# Fitting an antibody to a DjlA N-terminal domain

How can an antibody grip a largely helical surface where acidic and basic side chains lie among exposed hydrophobic ones? Covering nonpolar groups is favorable, but each charge taken out of water needs a new partner. The target posing this problem is a co-chaperone DjlA N-terminal domain-containing protein from Spirosomataceae.

Target: MLAFYQQLGKVFYGIAHVDGTVRFDEVEKLDTIVKNHWLPLEDTFDEFDTDSAYQIEIVFSWLNENDWDQSSILSDFKDYIKEHPKLFSKANRQLIYDTAEQIAESFHGMNKKEKSYLIELGHLLDD

Starting antibody Fv: VH: QVQLQESGPGLVKPSETLSLTCTVSGYSDRVLVYYNWIRQPFGKGLEWMGYINVVGITNFNPSLKNRVTISRDTSKNQFSLKLSSVTAADTAVYYCARIERPEIKVYWGQGTTVTVSS VL: DIQMTQSPSSLSASVGDRVTITCRASQDISNNLNWYQQKPGKAPKLLIYYADTLQSGVPSRFSGSGSGTDYTFTISSLQPEDIATYFCQQRKNGTMTFGGGTKLEIK

Modelled complex:
Amino acid sequence: MLAFYQQLGKVFYGIAHVDGTVRFDEVEKLDTIVKNHWLPLEDTFDEFDTDSAYQIEIVFSWLNENDWDQSSILSDFKDYIKEHPKLFSKANRQLIYDTAEQIAESFHGMNKKEKSYLIELGHLLDD
Amino acid sequence: QVQLQESGPGLVKPSETLSLTCTVSGYSDRVLVYYNWIRQPFGKGLEWMGYINVVGITNFNPSLKNRVTISRDTSKNQFSLKLSSVTAADTAVYYCARIERPEIKVYWGQGTTVTVSS
Amino acid sequence: DIQMTQSPSSLSASVGDRVTITCRASQDISNNLNWYQQKPGKAPKLLIYYADTLQSGVPSRFSGSGSGTDYTFTISSLQPEDIATYFCQQRKNGTMTFGGGTKLEIK
């Protein structure tokens, strides 16, 4: 489960950083989504009695602090999906896409780079 | 080709529940798909009523004040609308629609007219 | 709850004219705006999504632009087959609202 949430932190960083800069509105949107949507799911997945869904934000923040290059994130995510199909239920795939879309919508609207990233992500999740 | 067809009674009495079914065919399995009900009073604009996705999560137009229920029967490739406590204001053409994302594609049914009259 | 104000409600133009229709949202919709064409007795047809992206098979005379709350739909050179009612539609945050429509007629 920790690796799953860490992968989601990378994916959400990728959409937020696609323009080269992560905005405060995008960080705040992610925090809200993790608290409202991802943390409640831990009760159905948590074997370790921990708040591991916060790994989404921990990884996101680390990548942002280090200005990480996002270019390989979706290719790595594709491999992770293939290796862990049981973690990618239809409900999880829907929530992943909706989270990424809400991040893209949180600042100045969806530009060409954000549209392209979401299209690629959607194809990975719709397999 | 993706095809949608609405079915149900064309006449409903005031205060009763309007019930429609949409049968969907010709689609490939997709996850990012939203099955919608949209209505149009004669000579007027379109009103989105709600959707259901492939895992059964629903979202509804707040202006319909919880009168709307949308459900799926995946074994029959159908989704259904129930609109409770109807009045004459609910007289409209009712469309079902499949909306695919992220590259938006919209497939509409032909529409079915529902009249609310005593 | 996001309201869409579409103008004008009706429009007459000649073949070859440039036609412009506008929609204003009650709040920022971040380019989550679609344009539909509806001919009498038929279901609507999607022409443009994400404010400016043409649907496959839609003629290039159709275009969209705008951002934030203000969006514009343009037909660069009106053709006789473009007689229809046009609707904008927002879908930000999972809800959908249509504009009131613009009935386009040929003079």

All structures and outcomes here are computed predictions, not measurements. Antibody residues carry H: (heavy chain) or L: (light chain), target residues have no prefix, and numbering is sequential along each chain.

## Step 1: Lysine in place of L:Asn32

Problem: L:Asn32, in CDR-L1, rests against Glu105 and hydrogen-bonds to it. Should the lysine variant be considered a predicted gain in binding?

Solution: No, it is predicted to lose heavily, and asparagine stays. No reliable pose emerges. Lysine's charge complements glutamate, so its length may be the difficulty.

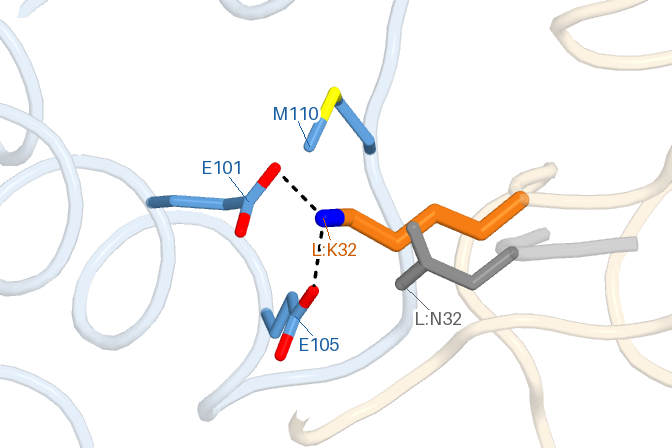
Lysine (orange) in place of L:Asn32 (gray), with target residues Glu101, Glu105 and Met110 (blue). These views use one predicted model apiece and draw its polar contacts as dashes; the text goes by what most predictions agree on, which may be fewer bonds.

## Step 2: Methionine in place of H:Val54

Problem: H:Val54, in CDR-H2, only grazes Lys90. Is predicted binding worse or better with methionine?

Solution: Worse, so valine stays. The variant cannot be placed with confidence, leaving no contacts to explain the decline.

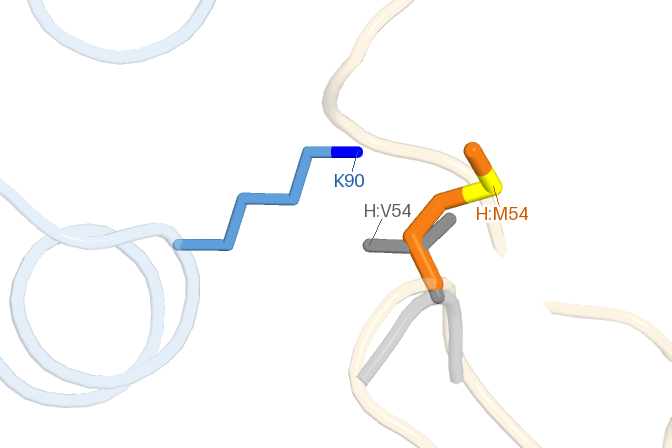
Methionine in place of H:Val54, overlaid on the earlier design's pose, with Lys90.

## Step 3: Lysine in place of L:Gly94

Problem: L:Gly94, in CDR-L3, makes no lasting target contact. Is the lysine variant predicted to bind worse than the working design?

Solution: No, it is predicted to bind better and becomes the working design. Lysine forms a salt bridge with Asp98, and this added charge pair probably explains the gain.

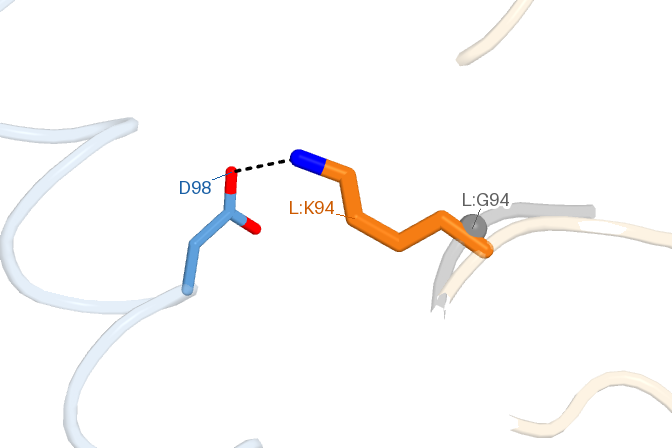
Lysine in place of L:Gly94, with Asp98.

## Step 4: Histidine in place of H:Arg30

Problem: H:Arg30, in CDR-H1, lies against Asp126 in a salt bridge. Is histidine harmful or helpful to predicted binding?

Solution: Harmful, apparently, so arginine stays. Histidine touches and hydrogen-bonds to Asp126, and L:Thr53 gains a hydrogen bond to Lys115. Neither seems to repay the salt bridge lost with this shorter, mostly neutral side chain.

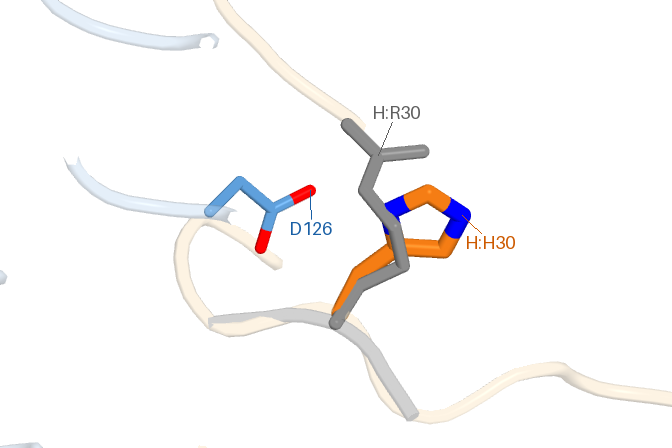
Histidine in place of H:Arg30, with Asp126.

## Step 5: Phenylalanine in place of H:Arg101

Problem: H:Arg101, in CDR-H3, forms a salt bridge with the target's Glu101. If we introduce phenylalanine, should we expect the binder to improve?

Solution: Yes, improvement is expected, and the mutation is kept. The ring settles against Tyr97. L:Tyr50 gains a hydrogen bond to Glu101 and H:Asn53 meets Gln94, while H:Tyr34 loses its hydrogen bond to Gln94. Aromatic packing plausibly outweighs the salt bridge because Glu101 has other partners.

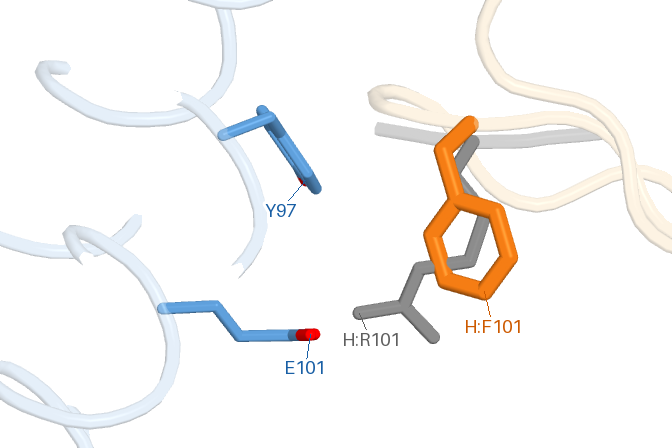
Phenylalanine in place of H:Arg101, with Tyr97 and Glu101.

## Step 6: Glycine in place of H:Arg30, arginine in place of H:Phe101

Problem: H:Arg30 pairs with Asp126, and H:Phe101 leans on Tyr97. Should this double mutation be considered a predicted gain in binding?

Solution: No, the predicted loss is large, and neither mutation is kept. There is no dependable pose. Giving up both a salt bridge and aromatic packing is the likely cause, though each mutation's share is unknown.

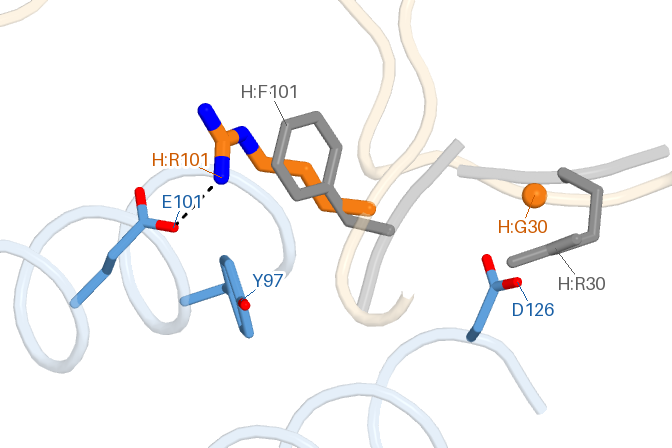
Glycine in place of H:Arg30 and arginine in place of H:Phe101, with Tyr97, Glu101 and Asp126.

## Step 7: Isoleucine in place of H:Pro102

Problem: H:Pro102, in CDR-H3, nestles among Tyr97, Ile119, Gly122 and His123. Is predicted binding worse or better with isoleucine?

Solution: Far worse, so proline stays. The pose becomes uncertain. Proline's compact ring may fit this patch and shape the loop in a way that hydrophobicity alone cannot.

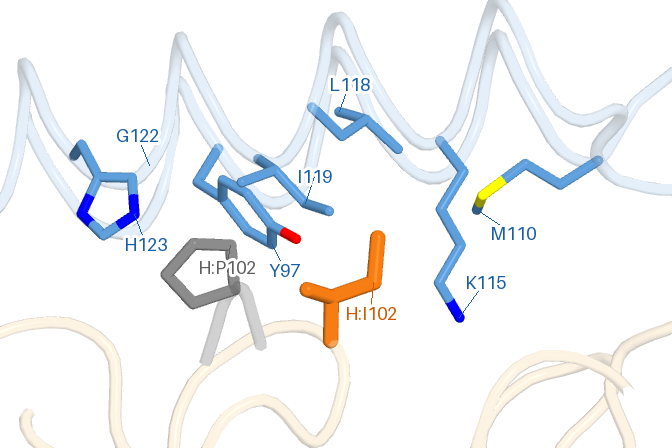
Isoleucine in place of H:Pro102, with Tyr97, Ile119, Gly122 and His123.

## Step 8: Isoleucine in place of H:Leu32

Problem: H:Leu32, in CDR-H1, touches Gln94, Tyr97, Gly122 and Asp126, and its backbone hydrogen-bonds to Asp126. Is the isoleucine variant predicted to bind worse than the working design?

Solution: Yes, far worse, so leucine stays. Isoleucine touches only Tyr97 and Leu125. The H:Asp29 salt bridge to Lys90 disappears, as does the packing of L:Asn31 against Gly109 and L:Tyr50 against Met110. Branching nearer the backbone may shift how the whole antibody sits.

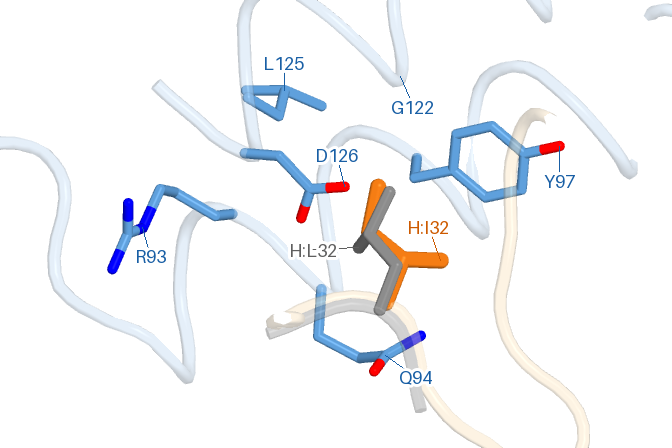
Isoleucine in place of H:Leu32, with Gln94, Tyr97, Gly122, Leu125 and Asp126.

## Step 9: Threonine in place of H:Asn53, isoleucine in place of L:Ser30

Problem: H:Asn53, in CDR-H2, touches and hydrogen-bonds to Gln94. L:Ser30, in CDR-L1, touches Glu105 and hydrogen-bonds to its backbone. Are these mutations together harmful or helpful to predicted binding?

Solution: Harmful, apparently, and both are dropped. Each new residue touches the same partner without the hydrogen bond. L:Asn32 also loses its bond to Glu105, H:Pro102 leaves His123, and L:Asn31 leaves Gly109. Lost hydrogen bonds may explain the decline, but neither mutation can be singled out.

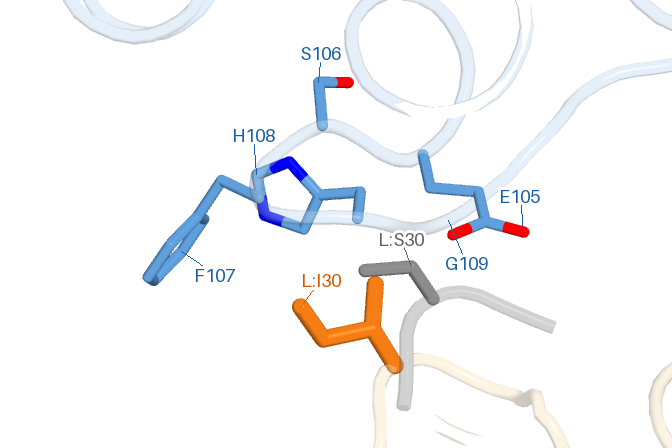
Isoleucine in place of L:Ser30, with the stretch from Glu105 to Gly109.

## Step 10: Glutamate in place of L:Asp28

Problem: L:Asp28, in CDR-L1, has no consistent target contact. If we introduce glutamate, should we expect the binder to improve?

Solution: No, expect no meaningful change, and aspartate stays. Glutamate likewise finds no stable partner, although H:Tyr34 regains its hydrogen bond to Gln94. Lengthening an unengaged acid probably matters little.

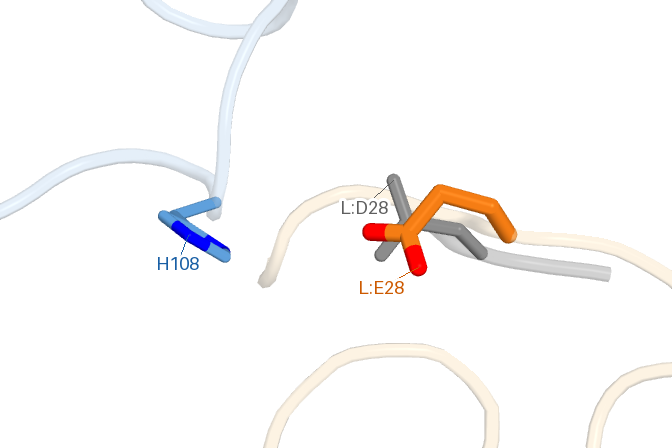
Glutamate in place of L:Asp28, with His108.

## Step 11: Histidine in place of H:Pro102, tryptophan in place of L:Asp52

Problem: H:Pro102 contacts Tyr97, Ile119, Gly122 and His123, while L:Asp52, in CDR-L2, forms a salt bridge with Lys115. Should this variant be considered a predicted gain in binding?

Solution: No, predicted binding falls sharply, and the working design stands. No trustworthy pose is found. Both mutations add bulk and tryptophan removes a charge, so either or both could be responsible.

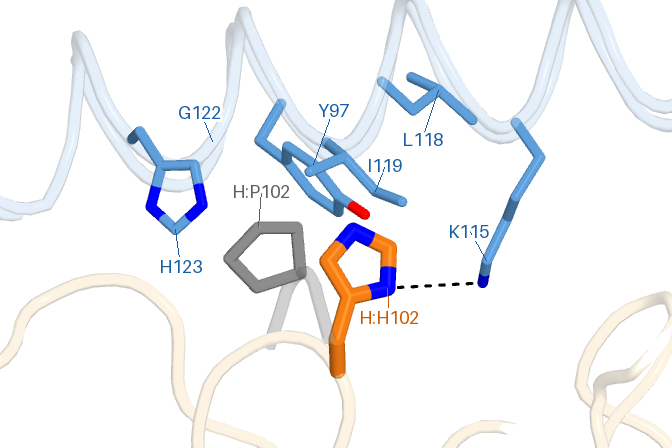
Histidine in place of H:Pro102, with Tyr97, Ile119, Gly122 and His123.

## Step 12: Aspartate in place of L:Asn93

Problem: L:Asn93, in CDR-L3, lightly brushes Lys29, Gln102 and Glu105. Is predicted binding worse or better with aspartate?

Solution: Worse, so asparagine stays. Aspartate brings a negative charge close to Glu105, and H:Leu32 loses its backbone hydrogen bond to Asp126. Since the side chain's shape hardly changes, repulsion is the likely cause.

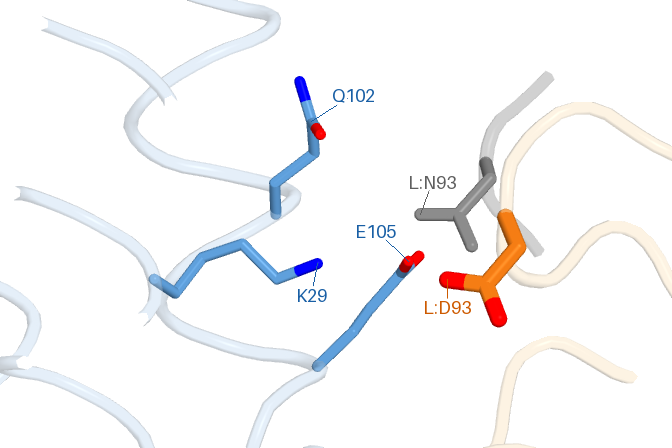
Aspartate in place of L:Asn93, with Lys29, Gln102 and Glu105.

## Step 13: Asparagine in place of L:Ser30

Problem: L:Ser30 sits against Glu105 and hydrogen-bonds to its backbone. Is the asparagine variant predicted to bind worse than the working design?

Solution: Yes, it is worse and is set aside. Asparagine keeps both contacts and reaches Gly109, but H:Leu32 loses its packing and backbone hydrogen bond with Asp126. Extra bulk here may disturb the other end of the interface.

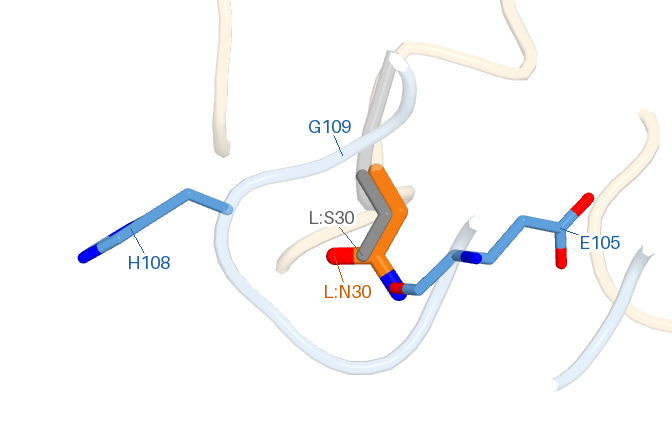
Asparagine in place of L:Ser30, with Glu105, His108 and Gly109.

## Step 14: Glycine in place of L:Ser30, aspartate in place of L:Asn32

Problem: Both CDR-L1 residues hydrogen-bond to Glu105, with L:Ser30 engaging its backbone. Are these mutations together harmful or helpful to predicted binding?

Solution: Helpful, apparently, and both are kept. The glycine backbone and L:Asn31 each hydrogen-bond to the Met110 backbone, and H:Tyr34 gains packing and a hydrogen bond with Gln94. Aspartate touches Glu105, with its charge close to both that acid and Glu101. A closer fit between loops may outweigh the repulsion, but neither mutation can take the credit alone.

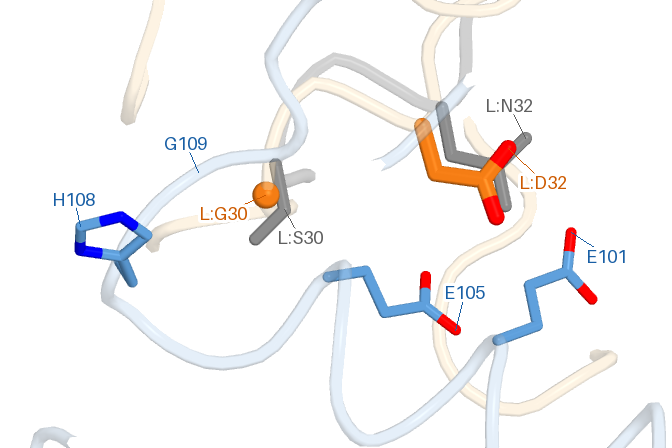
Glycine in place of L:Ser30 and aspartate in place of L:Asn32, with Glu101, Glu105, His108 and Gly109.

## The resulting design

The best design carries L:Lys94, H:Phe101, L:Gly30 and L:Asp32. Its interface is modelled with confidence, and it is predicted to bind far better than the starting antibody.

Final design: VH: QVQLQESGPGLVKPSETLSLTCTVSGYSDRVLVYYNWIRQPFGKGLEWMGYINVVGITNFNPSLKNRVTISRDTSKNQFSLKLSSVTAADTAVYYCARIEFPEIKVYWGQGTTVTVSS VL: DIQMTQSPSSLSASVGDRVTITCRASQDIGNDLNWYQQKPGKAPKLLIYYADTLQSGVPSRFSGSGSGTDYTFTISSLQPEDIATYFCQQRKNKTMTFGGGTKLEIK

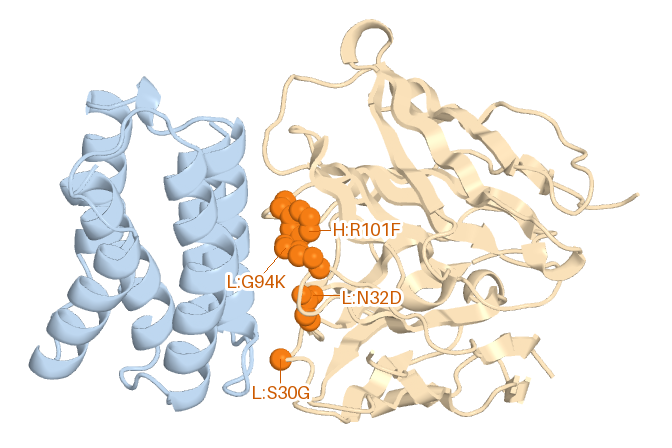
The whole complex, with the target pale blue, the antibody pale orange and the side chains that differ from the start as orange spheres.

## What this target wants from a binder

The predictions favor closely fitted nonpolar side chains around Tyr97: H:Leu32, the compact H:Pro102 and the aromatic H:Phe101. Around these they favor complementary charges, with H:Arg30 at Asp126 and L:Lys94 at Asp98 and Glu101. The modelled interface also pairs H:Asp29 with Lys90, L:Asp52 with Lys115 and L:Arg91 with Glu101, though no step isolates their value. Beside the Met110 loop, the small L:Gly30 is favored in combination with L:Asp32.

The predictions argue against reshaping H:Leu32 or H:Pro102, removing the charge of H:Arg30, or putting anything larger than serine at L:30. They also disfavor lysine at L:32, methionine at H:54 and aspartate at L:93. Near Glu105, charge alone is an unreliable guide, and size and backbone fit appear to matter too.